# Nanobody variants against glutamate 5-kinase

The target was glutamate 5-kinase from Enterobacterales.

Target sequence: MRGATQAILERGSSLLPKGIKIVSGNFSRGEVIRIRNSEGRDIAHGVSRYNSDALRLIAGQHSQQIDAILGYEYGPVAVHRDDMIIR

Starting nanobody, numbered sequentially along the chain: QVQLVESGGGLVQPGGSLRLSCAASGFSSSTFSRITMGWFRQAPGQGLEAVAAISASGRSKYYADSVKGRFTISRDNSKNTLYLQMNSLRAEDTAVYYCAATTLNPRRGRDPRIYWGQGTLVTVSS

Backbone model:
Amino acid sequence: MRGATQAILERGSSLLPKGIKIVSGNFSRGEVIRIRNSEGRDIAHGVSRYNSDALRLIAGQHSQQIDAILGYEYGPVAVHRDDMIIR
Amino acid sequence: QVQLVESGGGLVQPGGSLRLSCAASGFSSSTFSRITMGWFRQAPGQGLEAVAAISASGRSKYYADSVKGRFTISRDNSKNTLYLQMNSLRAEDTAVYYCAATTLNPRRGRDPRIYWGQGTLVTVSS
């Protein structure tokens, strides 16, 4: 896996931009990335709905701001819960 | 090759003003008028924060709550330039400010390209 996020992820939930603290590596939309907690431990893997540059721009933001910040949007989640594998 | 170059940073006292510019080159004039642009900042040891963004036409604007009423984003599509007018500056506004541009690429549904400048430092200190 070439990419990761450090994030706050509630159990059973999709990863939202608001929960993202740090985006690491370079990846495209549709790549599988690591999701890490604040201690750097992998807590899930999942398919990213946005590329790494886009995630860096929207990290920490509410999903309703995605279109305003990026000029486009692919929905409100960074990684959908159905596209995750919990670790 | 697309390039974004920020300028206008510097040292300023609290309550002062600065105007940042971002000169875009390597875009065609028709391409520049179809991109969203924004200003982002990063303080030492902090993550990147979205400050303001502006739609391609200039009609829709976003501001972070921390800067509303003090900062104004604008663009001049005839000069391929993005601006940030910063008034009533505070110590908390100290950061490196980056210009970013997002181009939509509708061909085959591929990811839009995102271009970044190298940044300009703004220091607000007495």

Binding was never measured, and every structure and outcome described here is a computed prediction.

## CDR3 and CDR1 around target residues 68 to 74

The first variant changed proline 112 to asparagine in the binder's CDR3, where the proline had rested against the target's Tyr72 and Tyr74. The result was a predicted loss, and the starting design was kept. The variant could not be placed on the target with confidence. Proline probably suited this spot because its ring offers a nonpolar surface to tyrosine and stiffens the loop, and asparagine does neither.

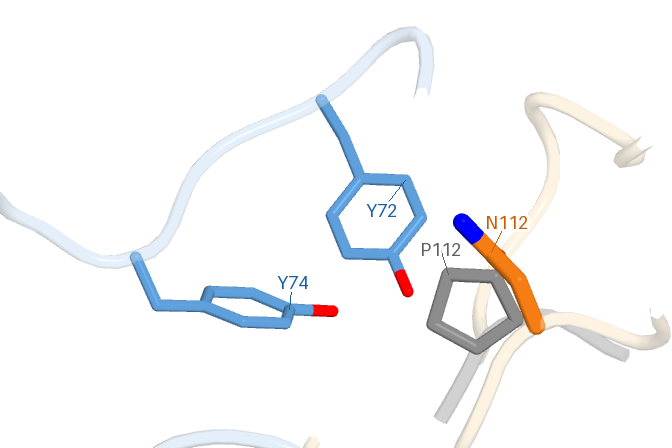
Proline 112 to asparagine beside target Tyr72 and Tyr74, with the old side chain in gray, the new one in orange and target residues in blue. Here and below, any dashes link polar atoms that lie close in one sampled model; some don't hold up in repeat predictions, and the text doesn't count them.

In CDR1, the next substitution was threonine 36 to histidine. The threonine had lain against the target's Leu70 and Gly71, where a helix gives way to a loop. The modelled interface improved, and this became the best design so far. His36 kept those contacts and added hydrogen bonds to the backbone of target Ala68, Ile69 and Gly71, although the binder's Thr102 stopped packing against target Leu70. The end of a helix leaves backbone carbonyls without their usual partners, and histidine probably reached groups that threonine was too short to engage.

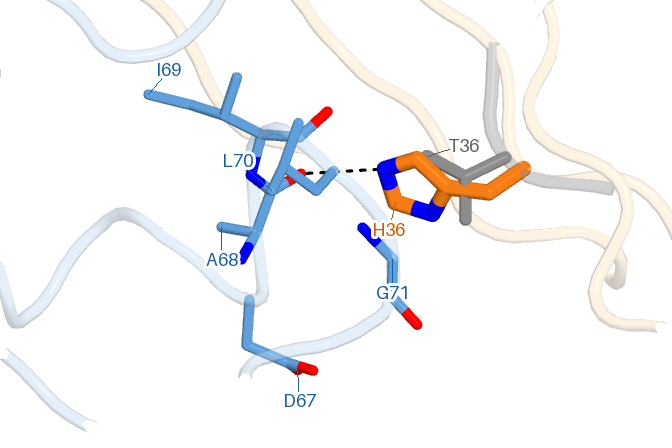
Threonine 36 to histidine, with the target stretch from Asp67 to Gly71.

Changing histidine 36 to arginine then replaced the ring that had bonded to this helix end with a long, charged side chain. A large predicted loss followed, so His36 stayed. No reliable binding geometry emerged. Arginine is a good hydrogen bond donor, but it may have been too long to bring its donor groups onto backbone lying so close.

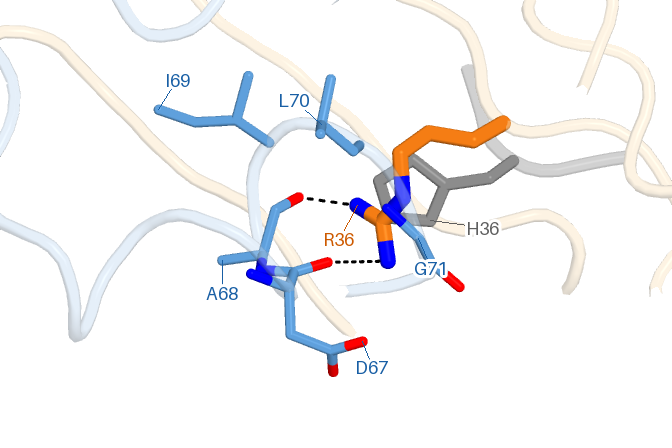
Histidine 36 to arginine, shown with target residues Asp67 to Gly71.

Another variant changed histidine 36 to asparagine, offering a small amide to the same target backbone and to Leu70 and Gly71. The modelled interface deteriorated sharply, and histidine was again retained. The complex was too uncertain for contacts to be read. Together with the arginine result, this suggested that polarity alone was insufficient, and that the reach and flat shape of the histidine ring mattered.

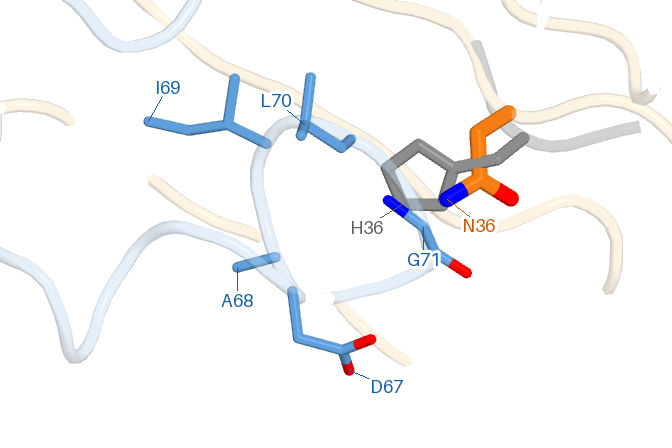
Histidine 36 to asparagine near target Ala68, Ile69, Leu70 and Gly71.

Back in CDR3, leucine 104 to methionine altered a side chain that had touched the target's Tyr72. The prediction was essentially unchanged, and the substitution was not carried forward. Met104 only grazed target Gly71, and the binder's His36 lost its hydrogen bond to that glycine's backbone. Neither that bond nor the leucine's contact with tyrosine appeared to be essential.

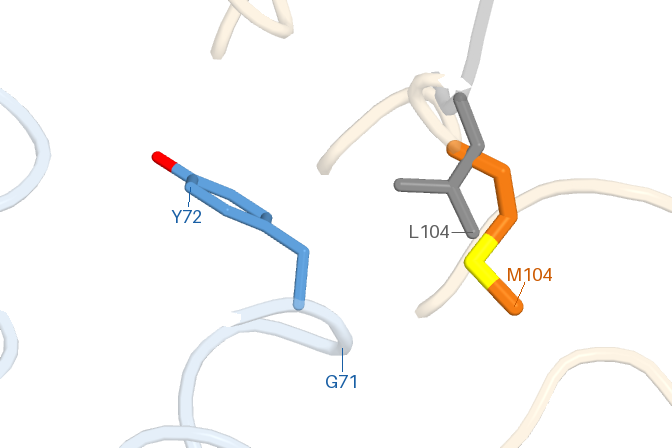
Leucine 104 to methionine beside target Gly71 and Tyr72.

## CDR2 and CDR3 on the target's helices and loops

The substitution of tyrosine 62 to lysine fell in CDR2. The tyrosine had hydrogen bonded to the target's Gln61 and lain across Gln65, Ala68 and Ile69 on the adjoining helix. This brought a large predicted loss, and Tyr62 was kept. The variant had no dependable placement on the target. A thin, flexible lysine probably could not replace a broad ring that both covered the helix surface and held a hydroxyl toward glutamine.

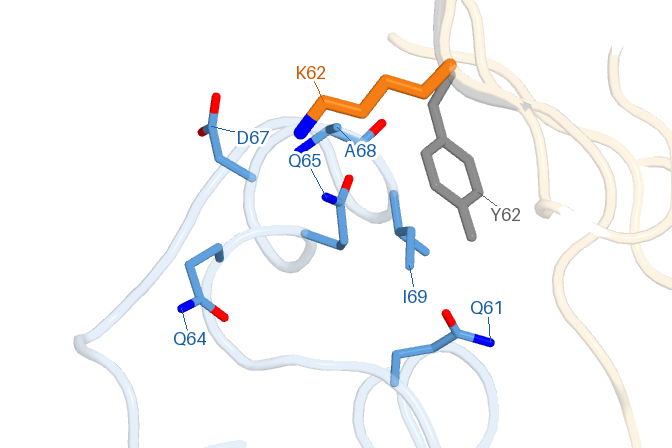
Tyrosine 62 to lysine, laid onto the earlier design's pose, with target Gln61, Gln65, Ala68 and Ile69 among the residues drawn.

Next came proline 112 to leucine. In the best design so far, this CDR3 proline leaned on the target's Tyr72. The modelled interface deteriorated, and proline remained. Leu112 touched target Leu70 and Tyr72, and its backbone hydrogen bonded to target Asn51. Elsewhere, however, the binder lost the bonds from His36 to target Gly71 and from Tyr62 to target Gln61, along with the packing of Thr102 against target Tyr72. The larger, less constrained residue may have shifted the nanobody, gaining local contacts at the expense of the wider fit.

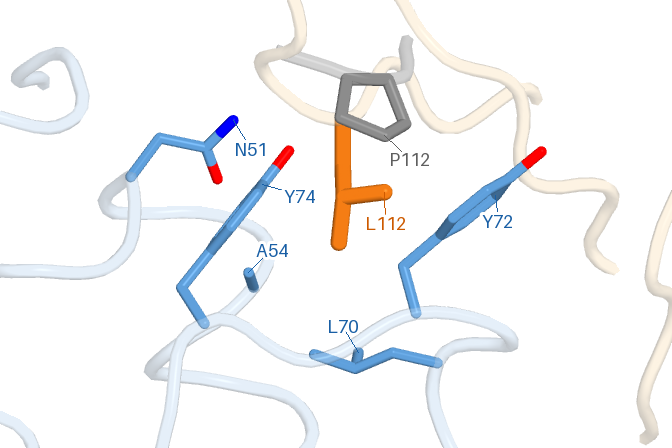
Proline 112 to leucine among target Asn51, Ala54, Leu70, Tyr72 and Tyr74.

One variant combined tyrosine 62 to arginine with aspartate 111 to proline. The tyrosine had bonded to target Gln61 and covered the neighbouring helix, while the CDR3 aspartate had touched target Arg29 and hydrogen bonded to target Asn51 and Tyr74. The predicted loss was large, and neither substitution was adopted. No trustworthy arrangement of the two proteins was found. Losing the aromatic ring or losing the aspartate's hydrogen bonds could each have been responsible, and their effects could not be separated.

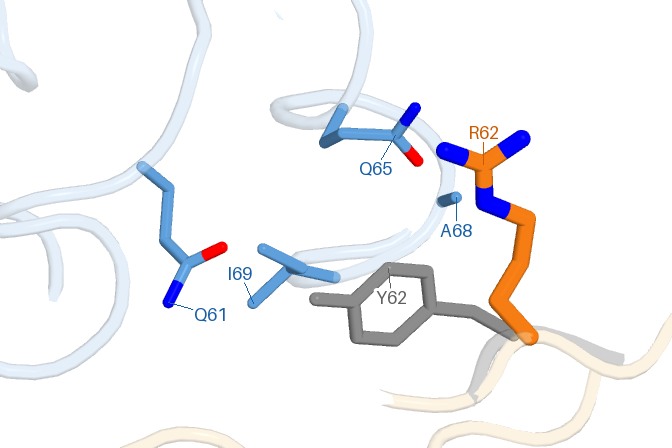
Tyrosine 62 to arginine, superimposed on the earlier design's pose, with target Gln61, Gln65, Ala68 and Ile69.

Alanine 53 to arginine in CDR2 was paired with threonine 102 to valine in CDR3. The alanine had only brushed target Ala68 and Ile69, whereas the threonine had bonded to the backbone of target Leu70 and touched target Tyr72. Here the modelled interface deteriorated greatly, leaving the best design so far as it was. The variant's position on the target was uncertain. Arginine may have been too bulky for the space beside the helix, and valine lacks threonine's hydroxyl, but neither substitution was tested alone.

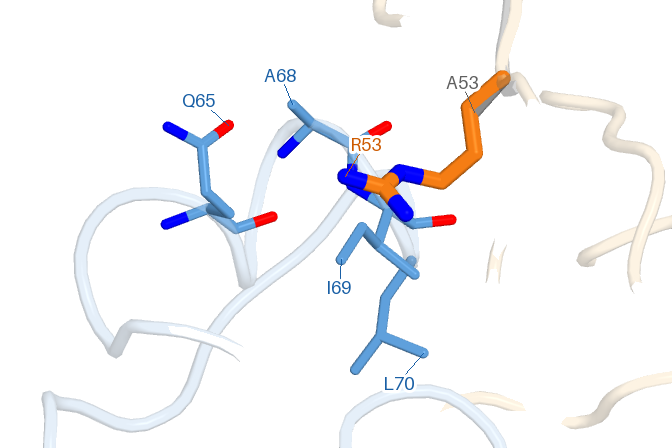
Alanine 53 to arginine, laid onto the earlier design's pose, with target Gln65, Ala68, Ile69 and Leu70.

## The surface around target Leu70 and Tyr72

With leucine 104 to tyrosine, an aromatic ring replaced the binder's aliphatic contact with target Tyr72. There was no clear predicted gain or loss, so leucine stayed. Tyr104 rested against the same target residue. As with methionine, the position seemed tolerant of a different large side chain without benefiting from it.

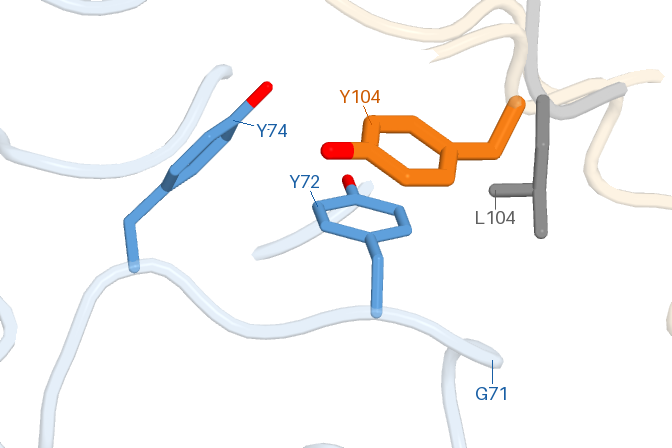
Leucine 104 to tyrosine near target Gly71, Tyr72 and Tyr74.

Histidine 36 to methionine and proline 112 to phenylalanine were made together. The histidine had bonded to the backbone at the target's helix end, and the proline had touched target Tyr72. The pair produced a large predicted loss and was dropped. No convincing complex was modelled. Methionine cannot reproduce histidine's hydrogen bonds, and phenylalanine is much bulkier than proline, so either could have contributed.

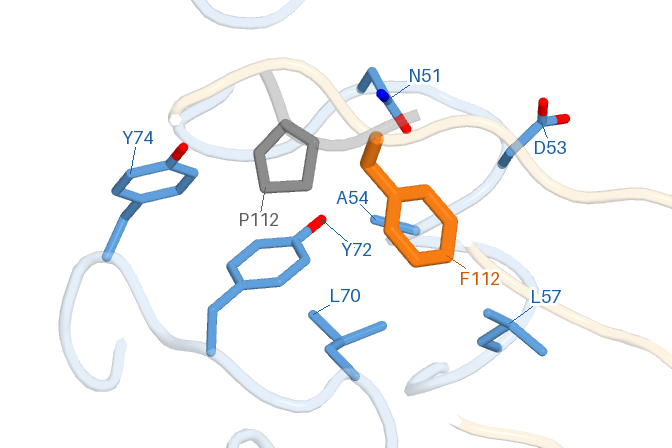
Proline 112 to phenylalanine, with target residues including Asn51, Leu57, Leu70, Tyr72 and Tyr74.

Adjacent CDR3 residues changed in the following variant, aspartate 111 to proline and proline 112 to asparagine. The aspartate had engaged the target's Arg29, Asn51 and Tyr74, and the proline its Tyr72. The modelled interface deteriorated markedly, and both original residues were kept. New contacts could not be assigned reliably. Asparagine at 112 had already been unfavorable in the starting design, and moving the proline one place earlier may also have distorted the loop while removing the aspartate's bonds.

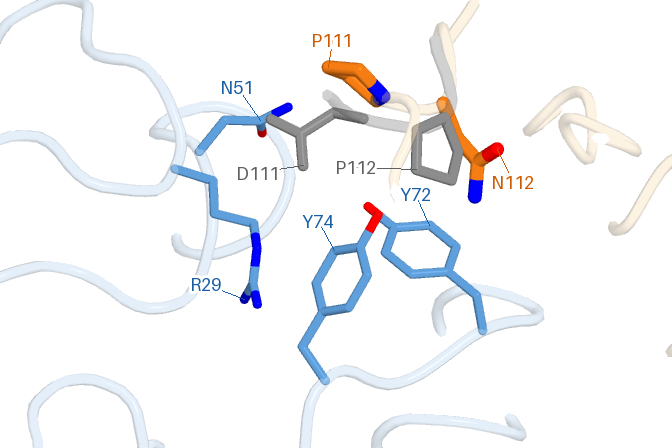
Aspartate 111 to proline and proline 112 to asparagine, with target Arg29, Asn51, Tyr72 and Tyr74.

Threonine 102 to methionine replaced the binder residue that had bonded to the backbone of target Leu70 and touched target Tyr72. The modelled interface held roughly level, and threonine was retained. Met102 instead lay against the target's Leu57 and Leu70. This nonpolar contact plausibly made up for the lost hydrogen bond, suggesting that a hydroxyl was not strictly required here.

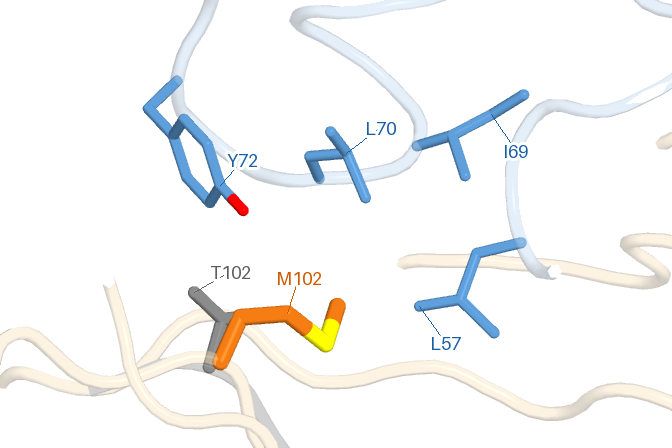
Threonine 102 to methionine among target Leu57, Ile69, Leu70 and Tyr72.

## CDR1 and CDR3 in and around the contact surface

Threonine 103 to aspartate changed a CDR3 residue that had made no consistent contact with the target. It gave a predicted gain and became the best design so far. Asp103 made no steady contact either, although the neighbouring Leu104 now also touched target Gly71. An effect on the shape of the loop was possible, but direct contacts explained little of the result.

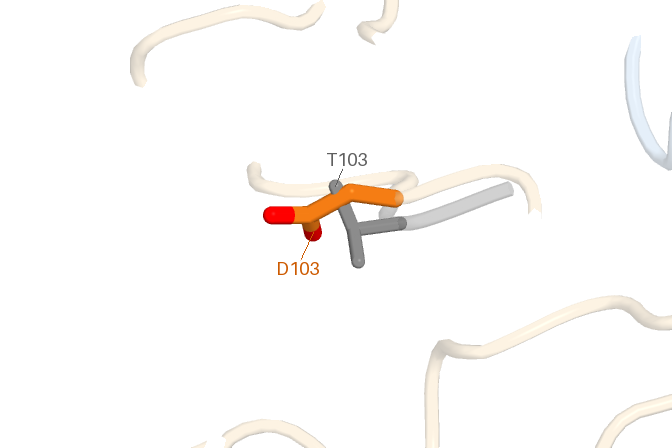
Threonine 103 to aspartate, with no target residue near enough to be drawn.

On that background, isoleucine 35 to aspartate in CDR1 was combined with proline 106 to glycine in CDR3. Neither old residue had been in steady contact with the target. The modelled interface improved, and both substitutions were carried forward. The new residues also lacked consistent contacts, and the binder's His36 lost its bond to the backbone of target Gly71, so the contacts did not account for the gain. The loops may have settled differently, but neither substitution could be credited alone.

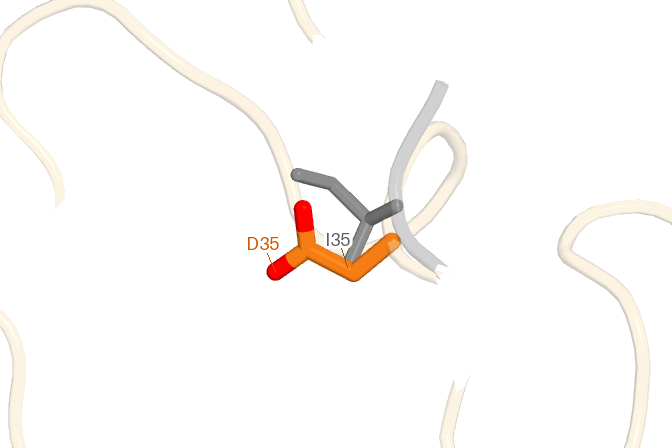
Isoleucine 35 to aspartate, with no target residue within drawing distance.

A further variant joined histidine 36 to serine with proline 112 to threonine. At this stage the histidine bonded to the backbone of target Ala68 and lay against target Leu70 and Gly71, while the proline still touched target Tyr72. The outcome was a large predicted loss, and the pair was discarded. The nanobody found no well-defined position. Serine was probably too short to stand in for histidine, and threonine lacks proline's constraining ring, though the share of each remained unknown.

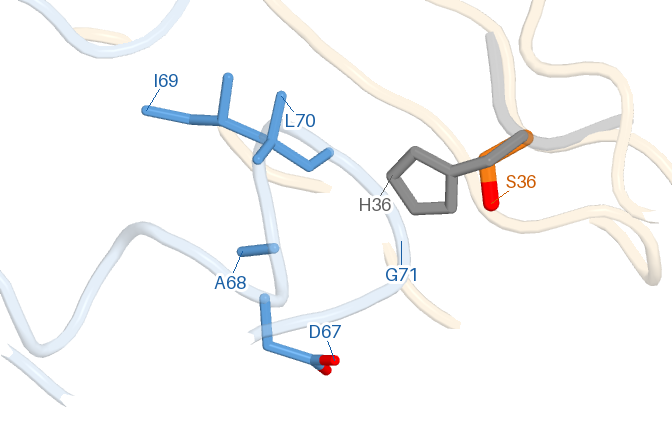
Histidine 36 to serine, overlaid on the earlier design's pose, with target residues Asp67 to Gly71.

Leucine 104 to tyrosine was also tried alongside arginine 110 to methionine, both in CDR3. The leucine had touched target Gly71 and Tyr72, and the arginine had only skimmed target Tyr74. The modelled interface deteriorated, so neither was kept. Tyr104 had no steady contact, while the backbone of Met110 bonded to target Tyr74. The binder's Asp111 lost its own bond to that tyrosine but gained one to the backbone of target Arg29 and packed against target Asn51, which also bonded to the backbone of binder Pro112. This rearrangement apparently fitted less well. Tyrosine at 104 had been neutral earlier, but in a different loop sequence, so the loss could not be assigned to Met110 alone.

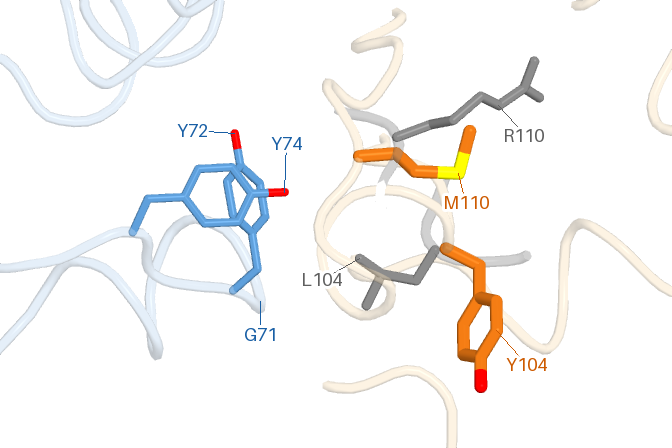
Arginine 110 to methionine and leucine 104 to tyrosine, with target Gly71, Tyr72 and Tyr74.

## The interface as a whole

The best design overall carried isoleucine 35 to aspartate, threonine 36 to histidine, threonine 103 to aspartate and proline 106 to glycine. It showed a large predicted gain over the start, and its interface was modelled with moderate confidence.

Final nanobody sequence: QVQLVESGGGLVQPGGSLRLSCAASGFSSSTFSRDHMGWFRQAPGQGLEAVAAISASGRSKYYADSVKGRFTISRDNSKNTLYLQMNSLRAEDTAVYYCAATDLNGRRGRDPRIYWGQGTLVTVSS

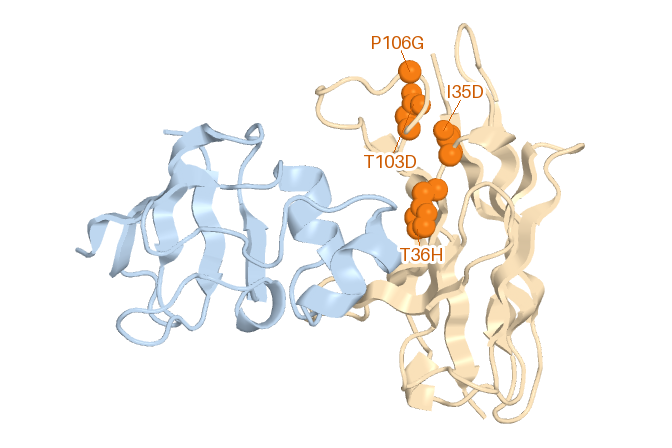
The whole final complex, with the target in pale blue, the binder in pale orange and the side chains that differ from the start as orange spheres.

The predictions favored a binder that gripped the target helix ending at Leu70 and the loop beyond it. At binder position 36 they favored histidine, which bonded to exposed backbone while lying against target Leu70 and Gly71. At 62 they favored tyrosine, covering the helix and bonding to target Gln61, and at 112 a compact proline against target Tyr72. The binder's Asp111 supplied hydrogen bonds to target Asn51 and Tyr74, although it was never changed alone. Its nonpolar Phe40, Ala50, Ile114 and Trp116 covered the patch around target Leu57 and Ile69, but were not varied.

There was more freedom at binder positions 102, which tolerated methionine, and 104, which tolerated methionine or tyrosine as single substitutions. Away from direct contact, the predictions favored Asp103 and the pairing of Asp35 with Gly106. They argued against arginine or asparagine at 36, lysine at 62, and asparagine or leucine at 112, and every paired substitution involving one of those positions also brought a large predicted loss.